Target, the antirestriction protein ArdA from Actinomycetes (possibly a single domain of it): MSQISPSEAAEWARVLLAVPEHQRDALCAWTASGSYVAEGTGDLPSVSDFEERFCGTWGSFRDYAETLAEEIGLIPQDAPEELVRYFNWVAWTRDLEHDYTVVRADAISVYVFRNL

Starting nanobody, numbered sequentially along the chain: QVQLVESGGGLVQAGDSLRLSCAASGRTISFALSGWFRQALGKEREFVAVINKDGDLTYYTDSVKGRFTISRDNAKNTVYLQMNSLKPEDTAVYYCARSLQFDIKYADYEEIYDYWGQGTQVTVSS

Folding the sequences together gives this model.
């Protein structure tokens, strides 16, 4: 575990304070995952990039995917019941996940970040 | 659009029970977390209880544990707060709050909730 200089600690404190308290664990998880864009900006994550990419905390990626599908109207509200019944959620979720980074938050939840 | 409507508030005496209801109207959306907050006159709004969509995870603020029970009816998209052994200290406006996200670690933070009701008054006289 590398030591942090006082100036590095101050910079990290500033980044953390720019994020609401309830999102700070997600920021740290994103940074530790290595998915954040750090090239050309040093080791510190961009708060604006975090805010653009963070999709929230969910029980699973499947839960996020289902909510997204509802928000974008993937399955119309008036769709025939047979279409809804046979919709392949497993395939939809698996293919969708390629565009995301999913990081374990704890035993019962995950953080979801969109890639690029 | 989703609107939350509380009902069941009123004036009761210490030791009585009340059951609050929170119905969601509008689009059928699955809420990961549903909870109750309350605000007594002159005080900040405080967390009371939360339940997840499956109903198998609940948390309560210490002052109501053993007296209040949060539950849900998925068919009606309604969340309940059964309040037993009411005390004058329970007097407050009670607000329903719901979140699409499963941010259970911060369930007592108002900021994680996406939808709020207008509140229902509960008054407990001694």
């Amino acid at each position: 575990m590398s030591q942090i200089s006082p100036s590095e600690a101050a910079e990290w404190a500033r980044v953390l304070l720019a994020v609401p308290e309830h999102q700070r664990d997600a920021l740290c998880a994103w940074t530790a995952s290595g998915s954040y864009v750090a090239e050309g900006t040093g080791d510190l994550p961009s708060v604006s990039d975090f805010e653009e990419r963070f999709c929230g905390t969910w029980g699973s990626f499947r839960d996020y995917a289902e909510t997204l599908a509802e928000e974008i109207g993937l399955i119309p509200q008036d769709a025939p019941e047979e279409l809804v019944r046979y919709f392949n959620w497993v395939a939809w979720t698996r293919d969708l996940e390629h565009d995301y980074t999913v990081v374990r938050a704890d035993a019962i939840s995950v953080y979801v970040f969109r890639n690029l | 659009q989703v609107q939350l409507v509380e009902s069941g508030g009123g004036l009761v005496q210490a030791g009585d029970s009340l059951r609050l209801s929170c119905a969601a109207s509008g689009r059928t959306i699955s809420f990961a977390l549903s909870g109750w907050f309350r605000q007594a006159l002159g005080k900040e709004r405080e967390f009371v209880a939360v339940i997840n969509k499956d109903g198998d995870l609940t948390y309560y603020t210490d002052s109501v544990k053993g007296r209040f029970t949060i539950s849900r009816d998925n068919a009606k998209n309604t969340v309940y707060l059964q309040m037993n052994s009411l005390k004058p200290e329970d007097t407050a406006v009670y607000y329903c709050a719901r979140s699409l996200q499963f941010d259970i670690k911060y369930a007592d933070y108002e900021e994680i909730y996406d939808y709020w009701g207008q509140g229902t008054q509960v008054t407990v006289s001694s």

All structures and binding effects described here were predicted by computation, and none was measured.

## Variant 1: F102V/Y109N

Both swaps fell in CDR3 of the starting nanobody, the first reference. Phe102 made a backbone-to-backbone hydrogen bond with ArdA's Thr57 and lay against its Trp58, Gly59, Ile108 and Ser109. The nanobody's Tyr109 rested on and hydrogen-bonded to target Glu21.

The modelled interaction became much weaker, and no reliable binding pose emerged. Replacing both rings with smaller groups probably removed too much contact surface.

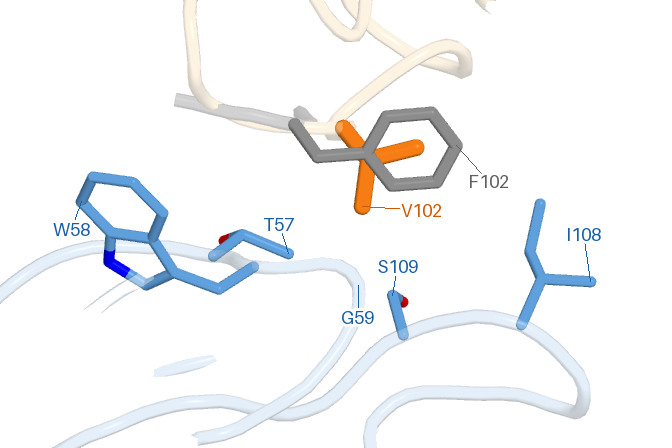
F102V beside target Thr57, Trp58, Gly59, Ile108 and Ser109, with the old side chain gray, the new one orange and target residues blue. Each close-up shows one of several predicted models, with close polar atoms joined by dashes; a bond that most other predictions lack is treated as absent in the text.

## Variant 2: R27S/Q101I

Arg27 in CDR1 hydrogen-bonded to the backbone of target Glu70. Gln101 in CDR3 sat against target Gly56 and Trp58 and hydrogen-bonded to the Thr57 backbone.

This pair greatly weakened the modelled interaction, leaving the nanobody's placement uncertain. Serine lacks arginine's reach and isoleucine has no polar tip, so both bonds may have gone.

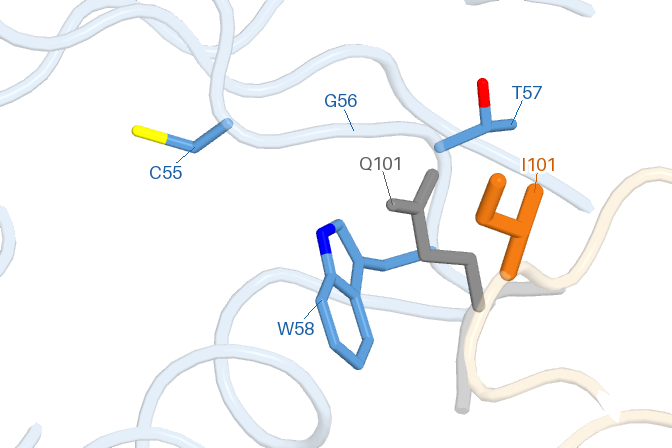
Q101I laid onto the reference pose, near target Cys55, Gly56, Thr57 and Trp58.

## Variant 3: Y106F/Y109W

In CDR3, Tyr106 leaned on target His22 and hydrogen-bonded to Asp25, while Tyr109 engaged target Glu21.

The modelled interaction got weaker, so the reference stayed. Phe106 still met target His22 and Trp109 covered Glu21 and His22, but both tyrosine hydrogen bonds were gone. Elsewhere, the nanobody's Ser30 gained hydrogen bonding to target Glu70, and its Asp103 traded packing against target Thr57 for a hydrogen bond. These gains apparently did not offset the missing hydroxyls or the bulkier ring.

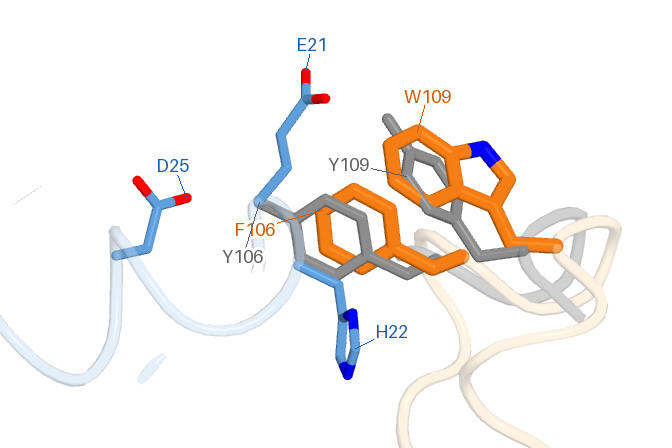
Y109W and Y106F with target Glu21, His22 and Asp25.

## Variant 4: I104V/Y106A

Ile104 in CDR3 only grazed target Ile108, whereas Tyr106 was engaged with target His22 and Asp25.

A far weaker modelled interaction followed, with no dependable pose. Alanine offers neither ring nor hydroxyl, making it the likelier cause, though the shorter valine may have contributed.

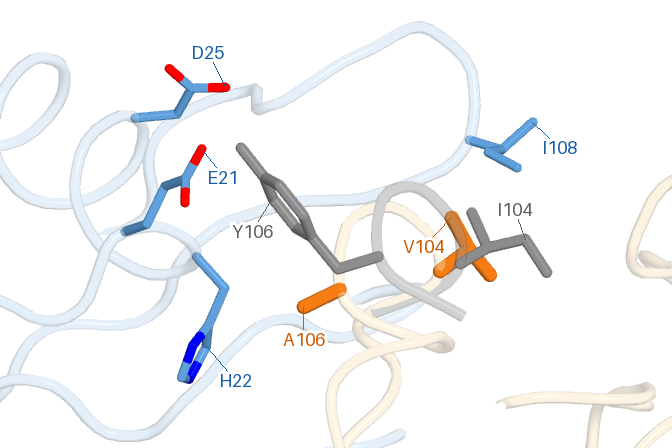
Y106A and I104V with target Glu21, His22, Asp25 and Ile108.

## Variant 5: D103E/Y106S

Asp103 in CDR3 lay against target Thr57. It was lengthened, and Tyr106, the partner of target His22 and Asp25, was shortened.

The modelled interaction weakened sharply and the complex could not be placed with confidence. Serine keeps a hydroxyl, but probably holds it too close to the backbone to reach ArdA's Asp25.

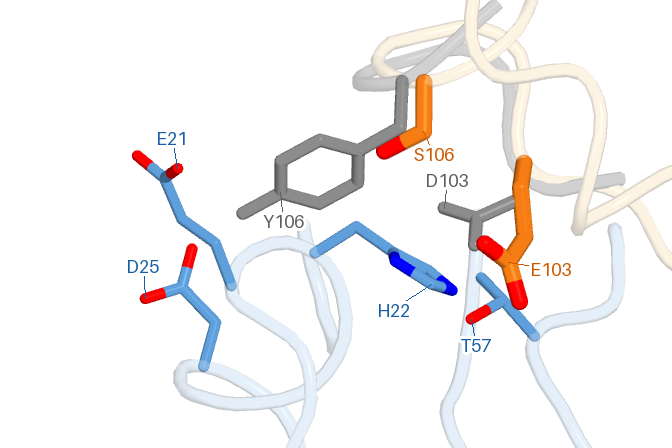
D103E and Y106S with target Glu21, His22, Asp25 and Thr57.

## Variant 6: L100F/Y106R

Leu100 in CDR3 brushed target Trp58 and Glu71. Tyr106 again gave up the ring that met target His22 and the hydroxyl that met Asp25.

The result was a much weaker modelled interaction without a trustworthy pose. Arginine could in principle pair with an aspartate, but it may have been a poor substitute for the rigid ring, or Phe100 may have crowded the loop.

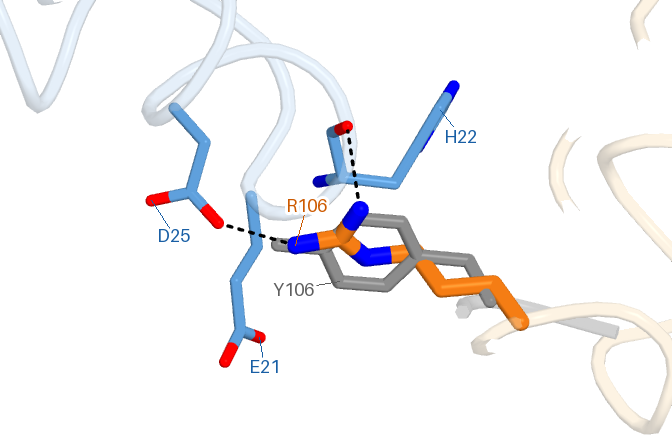
Y106R near target Glu21, His22 and Asp25.

## Variant 7: L57M/Y109K

The nanobody's Leu57, in CDR2, had only marginal contact with target Ile108. Its Tyr109 lay along target Glu21 and hydrogen-bonded to it.

Here the modelled interaction was far weaker, and the pose was unresolved. Leucine to methionine is a mild change, so suspicion falls on the lysine: a charge complementary to ArdA's Glu21 may not replace a flat ring.

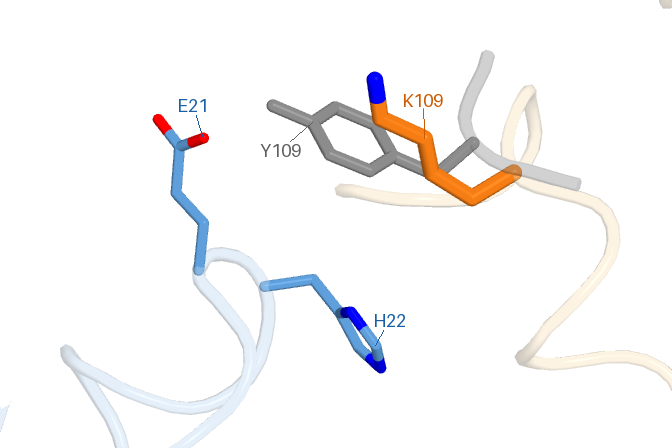
Y109K near target Glu21 and His22.

## Variant 8: D103Y/Y109W

Larger aromatic residues replaced Asp103, which touched target Thr57, and Tyr109, which touched target Glu21.

The modelled interaction grew much weaker, with no convincing pose. Trp109 had been compatible with a defined complex in variant 3, which suggests that tyrosine was too bulky for position 103, although the pairings differed.

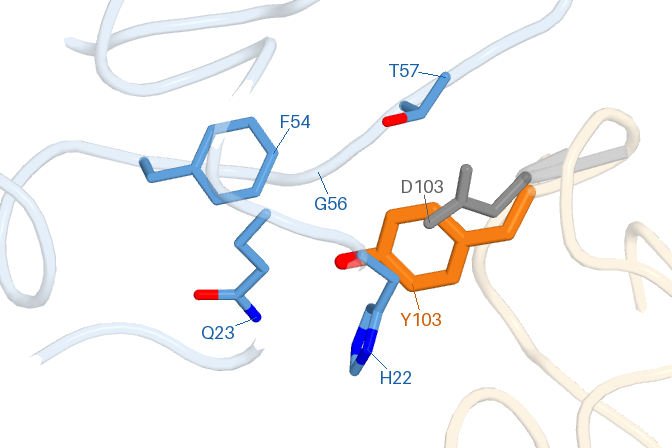
D103Y among target His22, Gln23, Phe54, Gly56 and Thr57.

## Variant 9: F102G/D103N

These CDR3 neighbours both met target Thr57, and Phe102 also spread over target Trp58, Gly59, Ile108 and Ser109.

Changing them left the modelled interaction far weaker and the pose in doubt. Glycine can still form backbone hydrogen bonds, but it removes the ring and probably loosened the loop. The effect of neutralizing Asp103 could not be separated out.

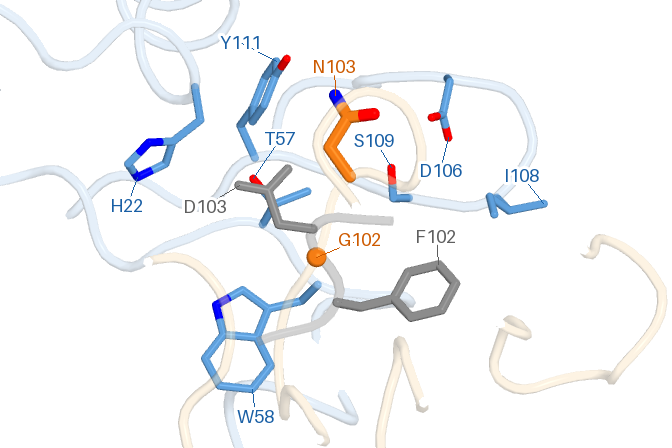
F102G and D103N with target His22, Thr57, Trp58, Asp106, Ile108, Ser109 and Tyr111.

## Variant 10: L100R/Y106F

Leu100 sat at the fringe of target Trp58 and Glu71, and Tyr106 used its hydroxyl to bond with target Asp25.

The modelled interaction fell off steeply, and no pose was credible. Phe106 had retained a pose in variant 3, so a long, charged residue at position 100 may have added to the cost, despite the nearby target glutamate.

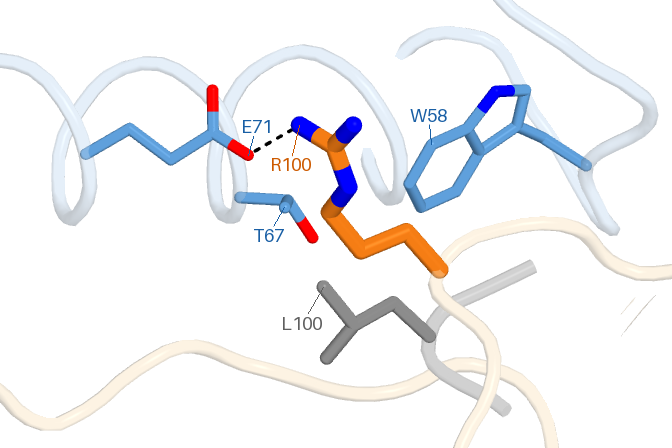
L100R near target Trp58, Thr67 and Glu71.

## Variant 11: F102I/K105E

Phe102 covered the target patch around Trp58 and Ile108. Lys105, also in CDR3, formed a salt bridge with target Asp25.

Together the swaps made the modelled interaction much weaker, with no settled placement. Glutamate would be expected to repel that aspartate, and branched isoleucine cannot reproduce a flat aromatic face. Either could explain the loss.

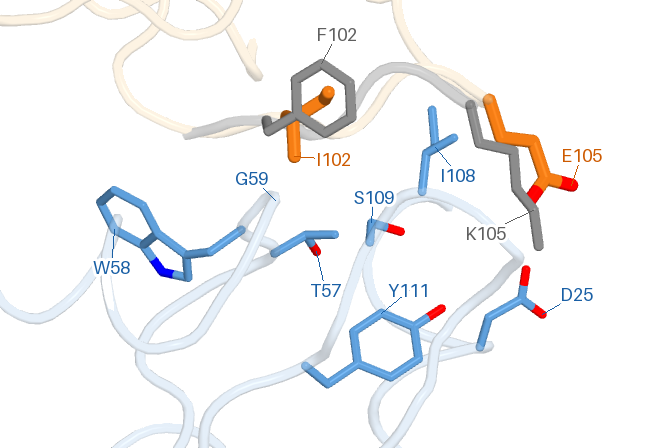
F102I and K105E with target Asp25, Thr57, Trp58, Gly59, Ile108, Ser109 and Tyr111.

## Variant 12: F102V/E111D

Valine again replaced Phe102 at the target's Trp58 patch, now alongside a shortening of CDR3's Glu111, which rested against target His22.

The modelled interaction was much weaker and yielded no reliable pose. The same outcome with different partner swaps pointed to the missing Phe102 ring, without clearing Asp111.

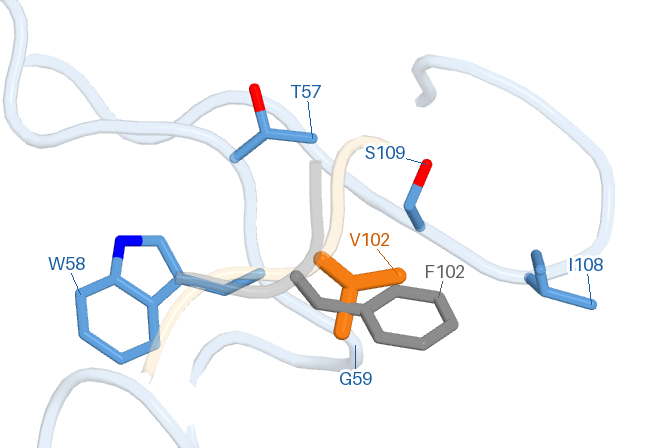
F102V with target Thr57, Trp58, Gly59, Ile108 and Ser109.

## Variant 13: R27F/L57D

The nanobody's Arg27 bonded to the backbone of target Glu70, and its Leu57 skimmed target Ile108.

A large weakening of the modelled interaction came with an uncertain pose. Phenylalanine's side chain cannot donate a hydrogen bond, and aspartate brought negative charge toward a hydrophobic spot on an acidic target. Both plausibly hurt.

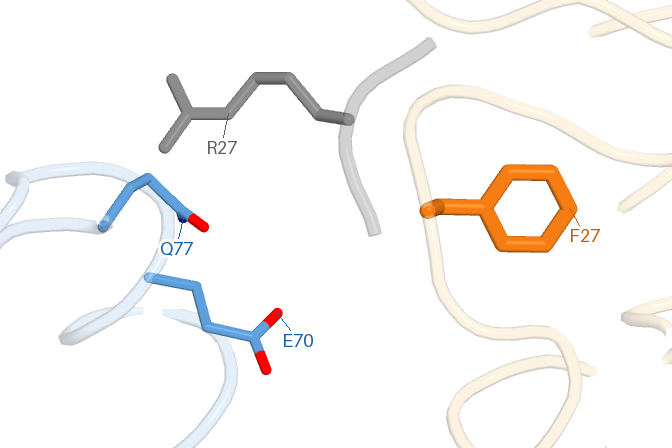
R27F laid onto the reference pose, near target Glu70 and Gln77.

## Variant 14: Y106L/Y109F

Both CDR3 tyrosines lost their hydroxyls: Tyr106 had bonded to target Asp25 while touching His22, and Tyr109 had bonded to target Glu21.

The modelled interaction ended up far weaker, with no well-defined complex. Position 109 kept its ring while position 106 did not, so the leucine seemed the likelier problem.

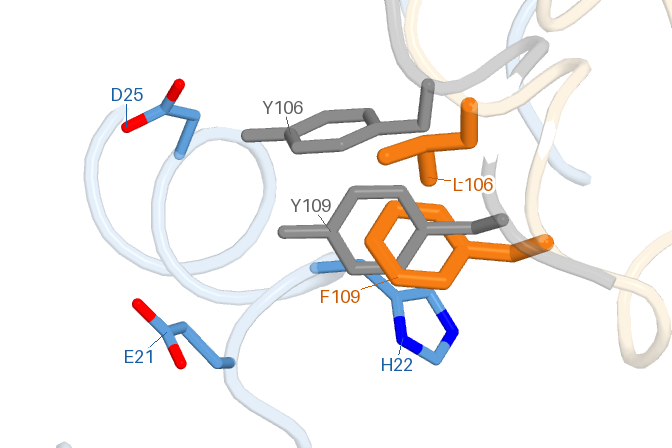
Y106L and Y109F with target Glu21, His22 and Asp25.

## Variant 15: S99A/Y109F

Ser99 in CDR3 had no lasting contact with ArdA. Tyr109 lay against target Glu21 and hydrogen-bonded to it.

The modelled interaction got stronger, and this variant became the reference. Phe109 gave up the hydrogen bond but lay against both Glu21 and His22 of the target, while Ala99 stayed out of contact. With Tyr106 intact, a ring at 109 apparently sufficed without its hydroxyl. Ala99 may also have helped shape the loop, so neither swap could take sole credit.

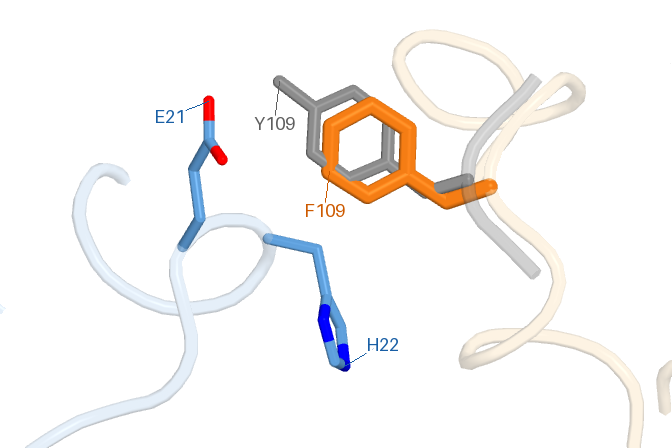
Y109F with target Glu21 and His22.

## Variant 16: R27L/Y106F

In the new reference, Arg27 only brushed target Gln77. Tyr106 still met target His22 and hydrogen-bonded to Asp25.

The modelled interaction became much weaker, and neither swap was kept. Leu27 made no persistent contact, and Phe106 stayed on target His22 but lost the Asp25 bond. The nanobody's Asp103 switched from packing against target Thr57 to hydrogen bonding with it. Every variant carrying Phe106 had fared worse, which implicated the hydroxyl, though losing arginine's charge may also have mattered.

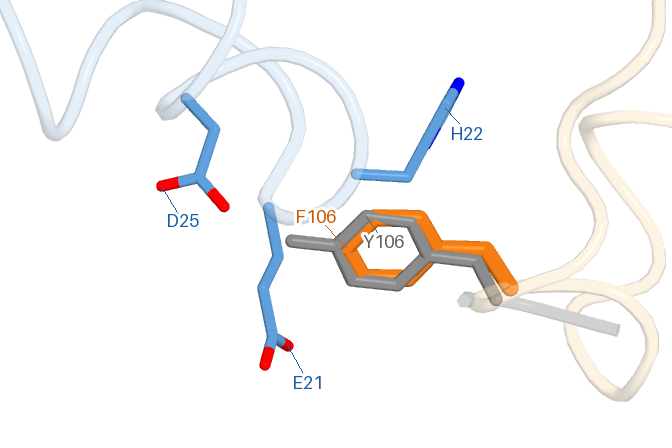
Y106F with target Glu21, His22 and Asp25.

## Variant 17: A32G/I104W

Ala32 in CDR1 had no stable contact with the target, and Ile104 in CDR3 only just reached target Ile108.

This pair strengthened the modelled interaction and was carried forward. Trp104 settled against target Ile108, Gly32 remained out of contact, and the nanobody's Thr28 gained a hydrogen bond to target Gln77. The broad indole probably covered hydrophobic surface that isoleucine had missed, though glycine may have helped by letting CDR1 adjust.

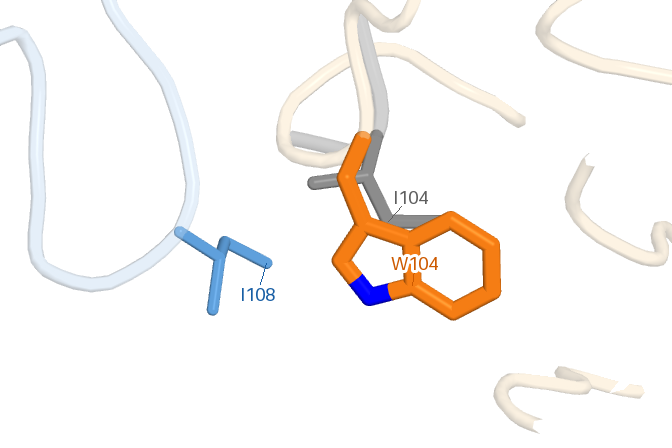
I104W with target Ile108.

## Final design

Variant 17 was the best overall, carrying A32G/S99A/I104W/Y109F. Its modelled interaction was much stronger than the starting nanobody's, and its interface was predicted with moderate confidence.

Final sequence: QVQLVESGGGLVQAGDSLRLSCAASGRTISFGLSGWFRQALGKEREFVAVINKDGDLTYYTDSVKGRFTISRDNAKNTVYLQMNSLKPEDTAVYYCARALQFDWKYADFEEIYDYWGQGTQVTVSS

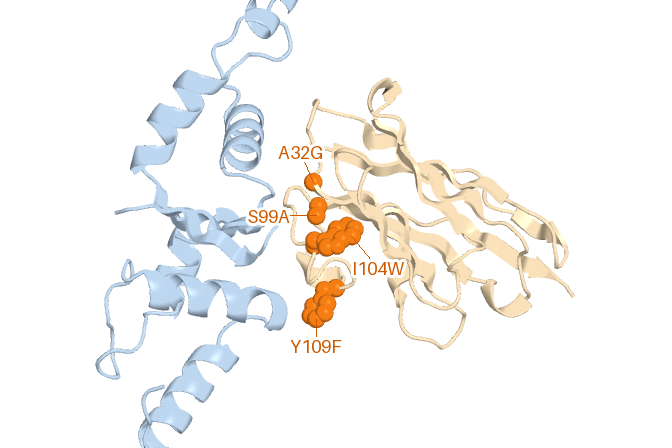
The whole final complex, with ArdA pale blue, the nanobody pale orange and side chains that differ from the start as orange spheres.

## What ArdA wants from a binder

The predictions favored a CDR3 spanning two target surfaces. At the strand around ArdA's Thr57 and Trp58 and the nearby Ile108, they favored Gln101 for its polar tip, Phe102 for its ring and backbone pairing, a compact Asp103 and a large aromatic at 104. At the helix bearing ArdA's Glu21, His22 and Asp25, they favored a positive Lys105, Tyr106 with both ring and hydroxyl, and phenylalanine at 109. The nanobody's Glu111 and Ile112 added contact with target His22.

Around that core, the final model paired the nanobody's Lys53 with target Asp63, Thr28 with Gln77, Ser30 with Glu70 and Leu100 with Thr67. None of the first three was swapped, so their importance was untested.

The predictions disfavored non-aromatic residues at nanobody positions 102 and 109, every replacement tried for Arg27, Leu57, Leu100, Gln101, Asp103 or Tyr106, and an acid at 105. Because all swaps came in pairs, these preferences are inferences, best supported at Phe102 and Tyr106. Both predicted gains left those residues intact while placing a different aromatic side chain beside an existing contact.